# Reading a minibinder's interface with a DUF4274 protein

The target is a DUF4274 domain-containing protein from Bacillales, and the sequence shown may be one domain of it.

Target: MKFKQLEAIQLLIEYGVKLDSPQGIQASAWNAARRDPAIADMLLGTKGSVRLQLTEEEQAVVDEILYEESSAKAAAKIRGLDSAVLLHAVVNGYNWDDSPEPMLAACEHPACAEITLLDMVDLLDADYWLEMEEDEVNRSEDGPGYRRLAELLRVQCPIS

Its binding site includes a helix bearing Asp63 and Tyr67, a stretch from Asn92 to Asp97, an acidic patch where Asp119 and Asp122 adjoin Leu123, and a loop around Arg51. The binder has 93 residues and faces this site with helices 1 and 2.

Starting binder: GLREIDRDTNNAIKEARKDPRYSPEEIRAMQNARLEMQEAYLIYKRRGLSPEEKRELARELREAVMEEIRRDGGRLAGQIRYFLERFIRELLR

Co-folded model of the target and the binder:
Amino acid sequence: MKFKQLEAIQLLIEYGVKLDSPQGIQASAWNAARRDPAIADMLLGTKGSVRLQLTEEEQAVVDEILYEESSAKAAAKIRGLDSAVLLHAVVNGYNWDDSPEPMLAACEHPACAEITLLDMVDLLDADYWLEMEEDEVNRSEDGPGYRRLAELLRVQCPIS
Amino acid sequence: GLREIDRDTNNAIKEARKDPRYSPEEIRAMQNARLEMQEAYLIYKRRGLSPEEKRELARELREAVMEEIRRDGGRLAGQIRYFLERFIRELLR
Repeated sequence: MKFKQLEAIQLLIEYGVKLDSPQGIQASAWNAARRDPAIADMLLGTKGSVRLQLTEEEQAVVDEILYEESSAKAAAKIRGLDSAVLLHAVVNGYNWDDSPEPMLAACEHPACAEITLLDMVDLLDADYWLEMEEDEVNRSEDGPGYRRLAELLRVQCPIS
Repeated sequence: GLREIDRDTNNAIKEARKDPRYSPEEIRAMQNARLEMQEAYLIYKRRGLSPEEKRELARELREAVMEEIRRDGGRLAGQIRYFLERFIRELLR
């Protein structure tokens, strides 16, 4: 079943099908991606896909995380997700000037797709944190957390 | 820069969510517009874009965001357009 879904999705991409609708055959592709980070990687990396396909219920779950006032509670909600698609939506919707704790949880999540980690590298500006002097990192309250996140991303996603 | 514009856009969304005058559809349109700009930012950051490629990216971004405004922008349309034009100005610098 999984290999047939993957082959069908690859064929759609080869024909240039735009994967920006929550309906029809596109919805079938996004349903598969929710449980399979490899399929999520394929869909999210597609040149023609400009938006993540979430239902209203899924968007509400993402919004509860994004607008959670407590970083510890946001991180706990992230750990409770089992969907590569929802993890990706959280990462791309996150305010990257906020606490690193929720994004550390996302980075370490086993369902996190590779393309989501690559987005984190760019959104965080990981090289900036990796190249910073230790004294400068420690000048801000969140600096050590951002540095640790950059280090984890380097290990998990060595292509910068 | 572009990150600063995204921060400002996200803060405006947070404020709009607190304001009962704005409908859920208007809030979603602004969130979707922000996501379109984030996708454009990732393309910009990952590729060494020529000035022509930056102009094409800006055109595609404007088209996508203006569609969000047309569909559901409502009373947030002005704010969405304001952040879009700030983003495009910075992108094309």

All structures and outcomes here are computed predictions, with no binding measurements behind them. Each design makes swaps in the current lead, the best binder so far, and is compared with it.

## Helix 2 and its neighbours

Problem: On binder helix 2, Arg34 hydrogen-bonds to the backbone of target Gly93 and Tyr94, while Leu35 and Glu39 rest against target Asn92 and Val50, respectively. How does R34L+L35E+E39N affect the binder?

Solution: It probably underperforms the starting design, and no reliable bound arrangement emerges. Losing the backbone bonds may matter, but the three swaps cannot be judged separately.

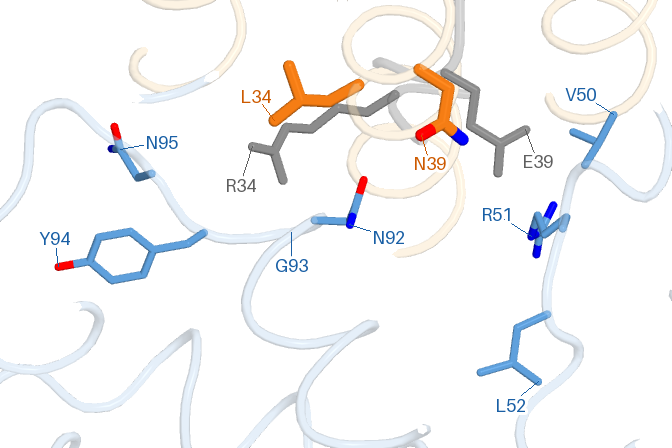
E39N and R34L near target Val50, Gly93 and Tyr94, with old side chains gray, new ones orange and target residues blue. Dashes in these pictures mark polar contacts in a single prediction; the text follows the consensus of the predictions, so the two can differ.

Problem: Along helix 2, Gln31 hydrogen-bonds to target Tyr67, Glu39 meets target Val50, and Arg46 forms salt bridges with target Asp119 and Asp122. Can we make Q31I+E39R+R46L without losing binding?

Solution: No, binding likely drops sharply, and the binder's placement becomes uncertain. Plausibly, the hydrocarbon side chains cannot replace the polar links, and the new arginine repels target Arg51.

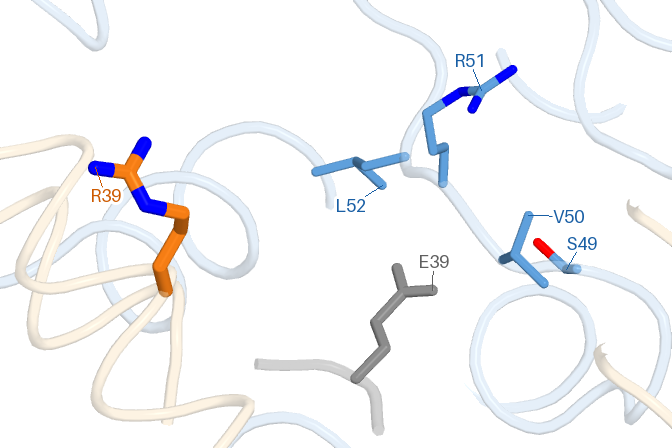
E39R, laid onto the earlier design's pose, near target Ser49, Val50 and Arg51.

Problem: Binder Leu35 lies against target Asn92. Does the L35N design retain less affinity than the current lead?

Solution: No, it is predicted to hold more, and it becomes the current lead. Asn35 has no lasting target partner. Elsewhere, binder Asn11 gains a hydrogen bond to target Asn95, while binder Lys14 leaves target Tyr67. These contacts do not clearly explain the gain.

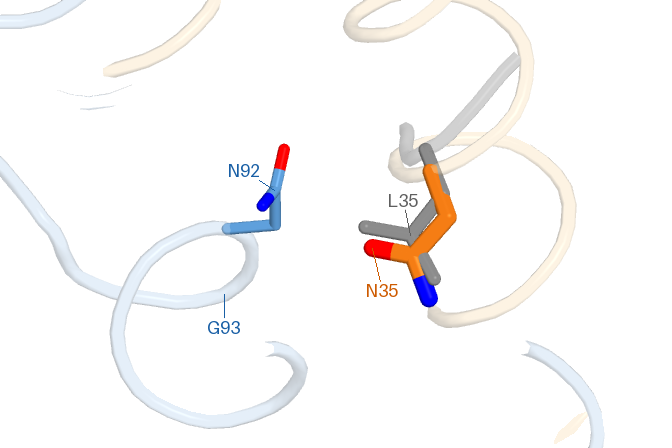
L35N beside target Asn92 and Gly93.

## The charged patches and the backbone between them

Problem: Binder Arg46 pairs with target Asp119 and Asp122, whereas Lys18 on helix 1 and Arg47 in a binder loop make no steady contact. Where does K18D+R46Q+R47E stand relative to the current lead?

Solution: Far behind in predicted binding. Gln46 hydrogen-bonds to both aspartates, but the binder shifts and its Arg17 loses a salt bridge to target Asp63. Every swap removes positive charge, which probably suits this acidic surface poorly.

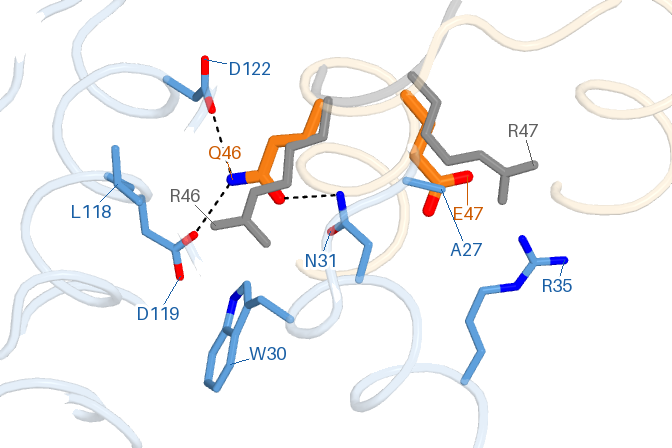
R46Q and R47E near target Asp119 and Asp122, with the old binder laid onto the new pose.

Problem: Arg17 on helix 1 and Gln31 on helix 2 both engage target Asp63 and Tyr67, and binder Leu42 sits against target Leu123. Would R17Y+Q31H+L42K compromise the binder's hold?

Solution: Yes, the predicted loss is large. His31 keeps the hydrogen bonds and Lys42 gains a salt bridge to target Asp119, but Tyr17 merely rests against target Asp63. The new charge pair apparently cannot repay what is lost.

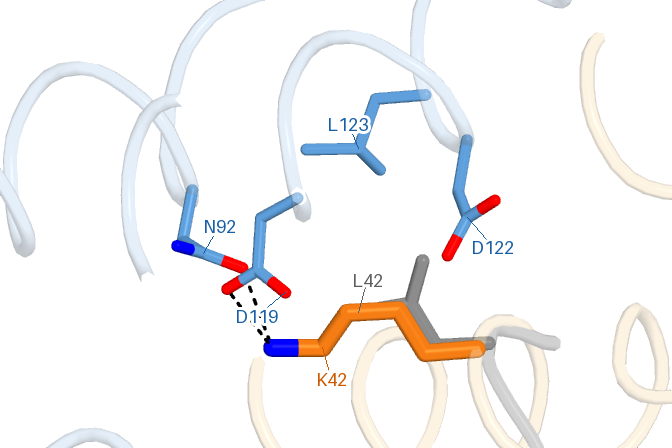
L42K among target Asn92, Asp119, Asp122 and Leu123.

Problem: Ile13 and Arg17 on helix 1 touch target Tyr67. Binder Arg17 also pairs with target Asp63, as does Arg28 on helix 2. What does I13F+R17M+R28Y do to binding?

Solution: The design probably underperforms the current lead by a wide margin, and its contacts cannot be assigned reliably. Removing both positive partners of target Asp63 is a plausible cause, though the bulkier Phe13 could contribute.

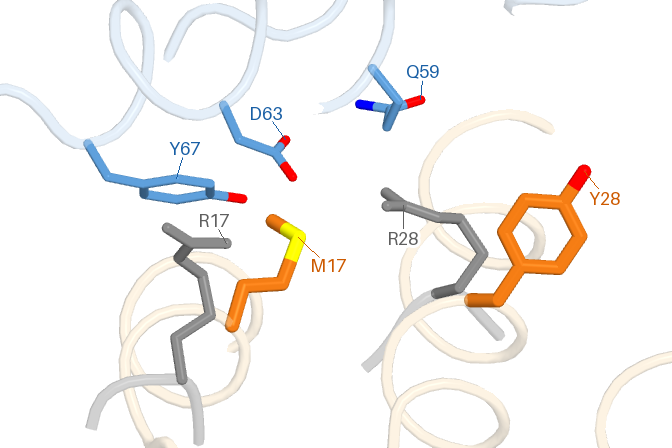
R28Y and R17M, laid onto the earlier design's pose, near target Gln59, Asp63 and Tyr67.

Problem: Arg7 on helix 1 touches target Asp97, binder Arg28 meets target Gln59 and Asp63, and binder Arg34 bonds to the backbone of target Asn92 and Tyr94. Can we order R7P+R28V+R34E without worrying about binding?

Solution: No, binding likely falls steeply, with no dependable model of the complex. Three arginines disappear opposite an acidic site, and proline can disrupt a helix, so several causes are possible.

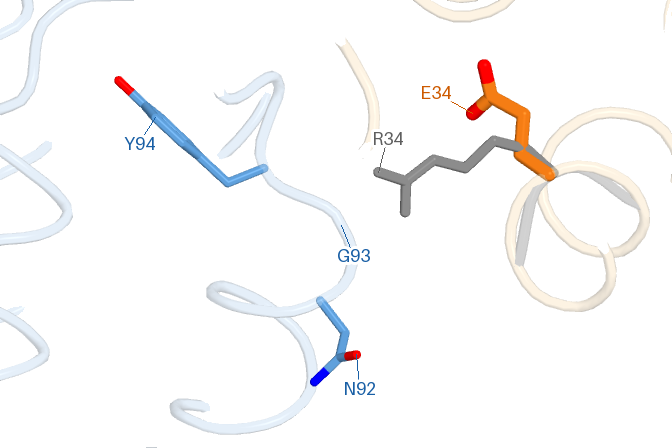
R34E, laid onto the earlier design's pose, beside target Asn92, Gly93 and Tyr94.

Problem: Arg46, at the end of helix 2, bridges target Asp119 and Asp122. Does R46E leave the binder with less affinity?

Solution: Yes, it is predicted to retain less. The binder shifts, Glu46 only grazes target Val50, and binder Arg17 loses its bridge to target Asp63. The acidic patch probably repels the glutamate.

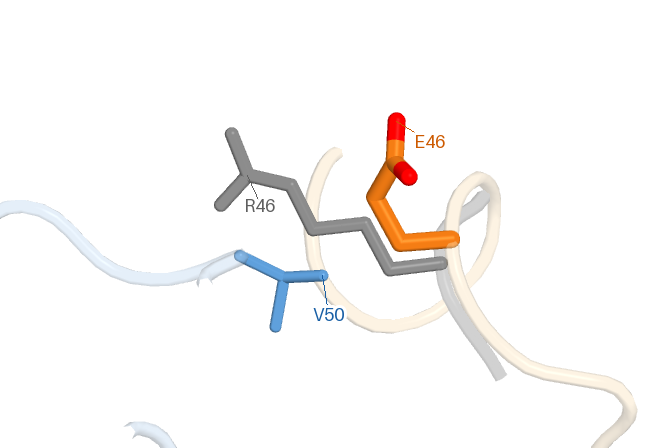
R46E near target Val50, with the old binder laid onto the new pose.

Problem: Binder Arg17 pairs with target Asp63 and leans on target Tyr67. Where does R17E stand against the current lead?

Solution: Far behind, by prediction, and without a trustworthy placement on the target. This single swap suggests that position 17 matters in its own right, probably because arginine complements an aspartate that glutamate would repel.

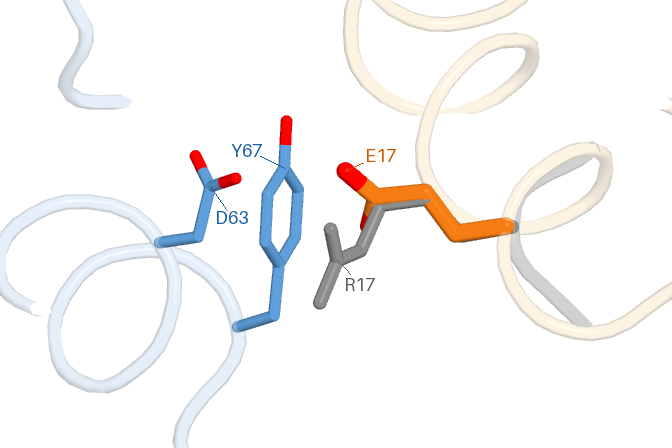
R17E, laid onto the earlier design's pose, beside target Asp63 and Tyr67.

Problem: Target Leu123 takes a backbone hydrogen bond from Arg3 on helix 1 and touches binder Leu42, while binder Arg46 holds the neighbouring aspartates. Would R3K+L42A+R46L loosen the binder's grip?

Solution: Yes, it likely would. The binder sits differently, with Lys3 just brushing target Leu123 and neither Ala42 nor Leu46 keeping a steady contact. Together, the swaps seem to release this edge of the interface.

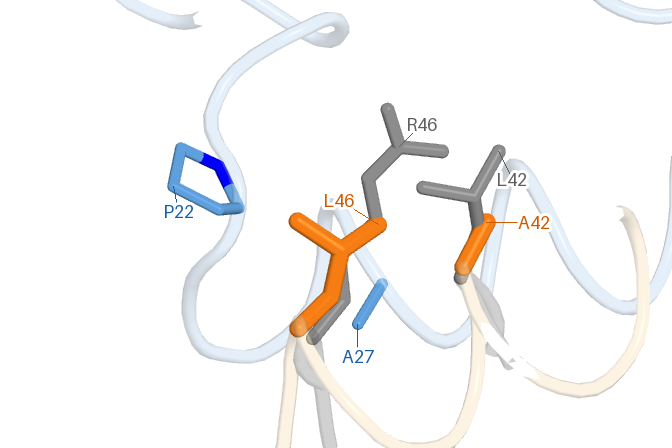
R46L and L42A with target Pro22 and Ala27, the old binder laid onto the new pose.

Problem: Binder Arg34 lies over target Gly93 and bonds to the backbone on either side of it. How does R34M compare with the current lead?

Solution: It probably performs far worse, and no convincing bound arrangement appears. Methionine is long and flexible but uncharged and unable to donate hydrogen bonds, so arginine's polar tip is likely what counts.

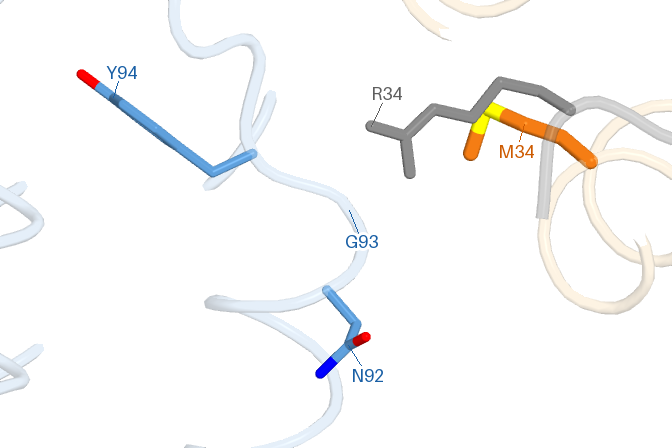
R34M beside target Asn92, Gly93 and Tyr94.

## Around target Asn92 and Asn95

Problem: Asn10 on helix 1 touches target Asn95, Gln38 on helix 2 skims target Asn92 and Leu123, and binder Arg47 has no steady partner. Can we make N10F+Q38R+R47Y without sacrificing binding?

Solution: Yes, binding is expected to improve, and all three swaps join L35N in the current lead. Phe10 spreads across target Leu66, Tyr67 and Asn95. Arg38 bonds to the backbone of target Asn92 and lies against target Leu123, while Tyr47 stays unengaged. The ring's wider coverage and the new hydrogen bond may both help, but neither is tested alone.

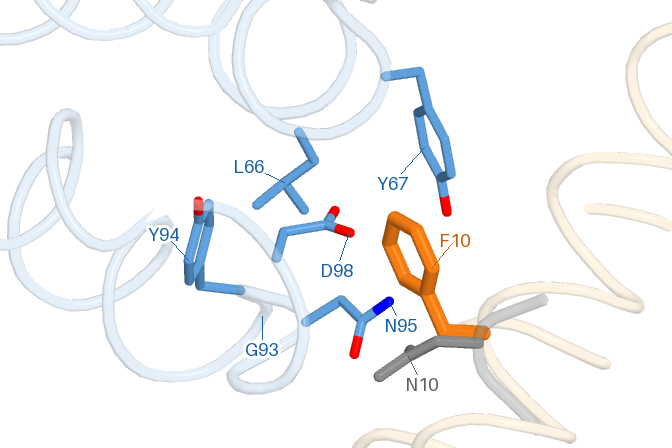
N10F among target Leu66, Tyr67 and Asn95.

Problem: Binder Leu42 now nestles against target Asp119 and Leu123. Does the L42F design retain less affinity?

Solution: Yes, much less, according to the prediction. Phe42 keeps both neighbours and adds target Asn92, but the binder shifts. Its Arg34 loses the bond to target Tyr94, and its Arg38 leaves target Leu123. The ring may be too bulky for this spot.

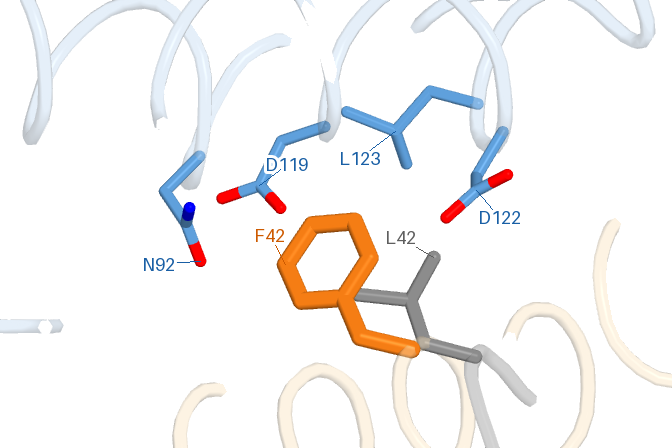
L42F among target Asn92, Asp119, Asp122 and Leu123.

Problem: Binder Arg38 bonds to the backbone of target Asn92 and touches target Leu123. Where does R38K stand?

Solution: About level in predicted binding, so the current lead keeps arginine. Lys38 bonds to the backbone of target Asn92 and Tyr94, although the binder shifts and its Glu36 loses a salt bridge to target Arg51. Either long, positive hydrogen-bond donor seems to serve.

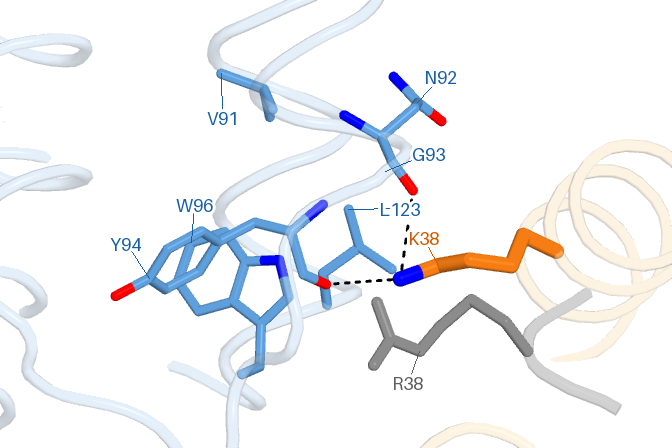
R38K near target Asn92, Tyr94 and Leu123.

Problem: Asn35 on helix 2 has no lasting contact with the target. Would N35L compromise the hold?

Solution: Unlikely; the hold is predicted to tighten, and this design becomes the current lead. Leu35 only brushes target Arg51, Asn92 and Gly93, which explains little. Since the opposite swap is favored in the starting binder, the preference here probably depends on the surrounding residues.

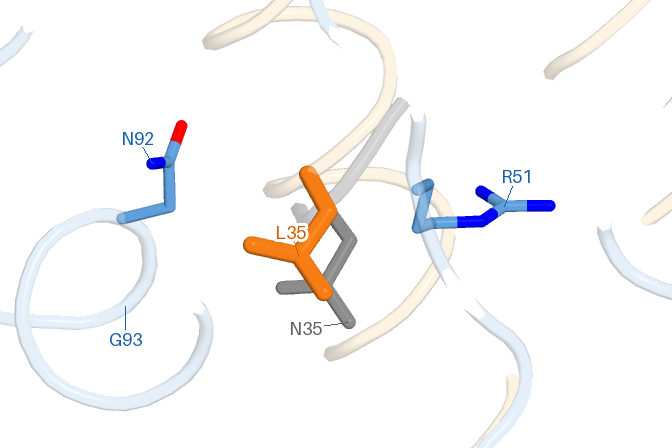
N35L near target Arg51, Asn92 and Gly93.

## The whole interface

The best design overall carries N10F+Q38R+R47Y, with position 35 back at leucine. Its predicted binding is far better than the starting binder's, and its interface is modelled with confidence.

Final binder: GLREIDRDTFNAIKEARKDPRYSPEEIRAMQNARLEMREAYLIYKRYGLSPEEKRELARELREAVMEEIRRDGGRLAGQIRYFLERFIRELLR

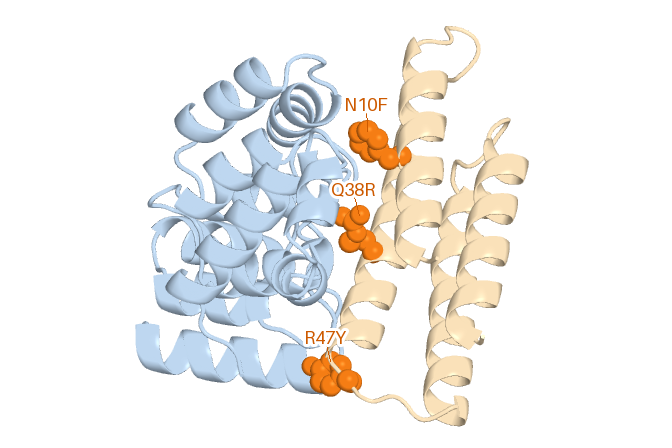
The final complex, with the target pale blue, the binder pale orange and side chains that differ from the start as orange spheres.

What does this target want from a binder? Above all, the predictions favor well-placed positive side chains. Single swaps support binder Arg17 against target Asp63 and Tyr67, binder Arg34 on the target backbone around Gly93, and binder Arg46 against target Asp119 and Asp122. Binder position 38 accepts arginine or lysine.

They also favor a medium-sized nonpolar side chain, leucine, at binder position 42, against target Leu123. An aromatic ring at binder position 10, beside target Leu66 and Tyr67, looks useful, though its support comes only from a combined design. Binder position 35 shows no fixed preference between leucine and asparagine. The changes to avoid, on these predictions, are acidic residues facing the target's aspartates, a side chain at position 34 that cannot donate hydrogen bonds, and a bulky ring at position 42.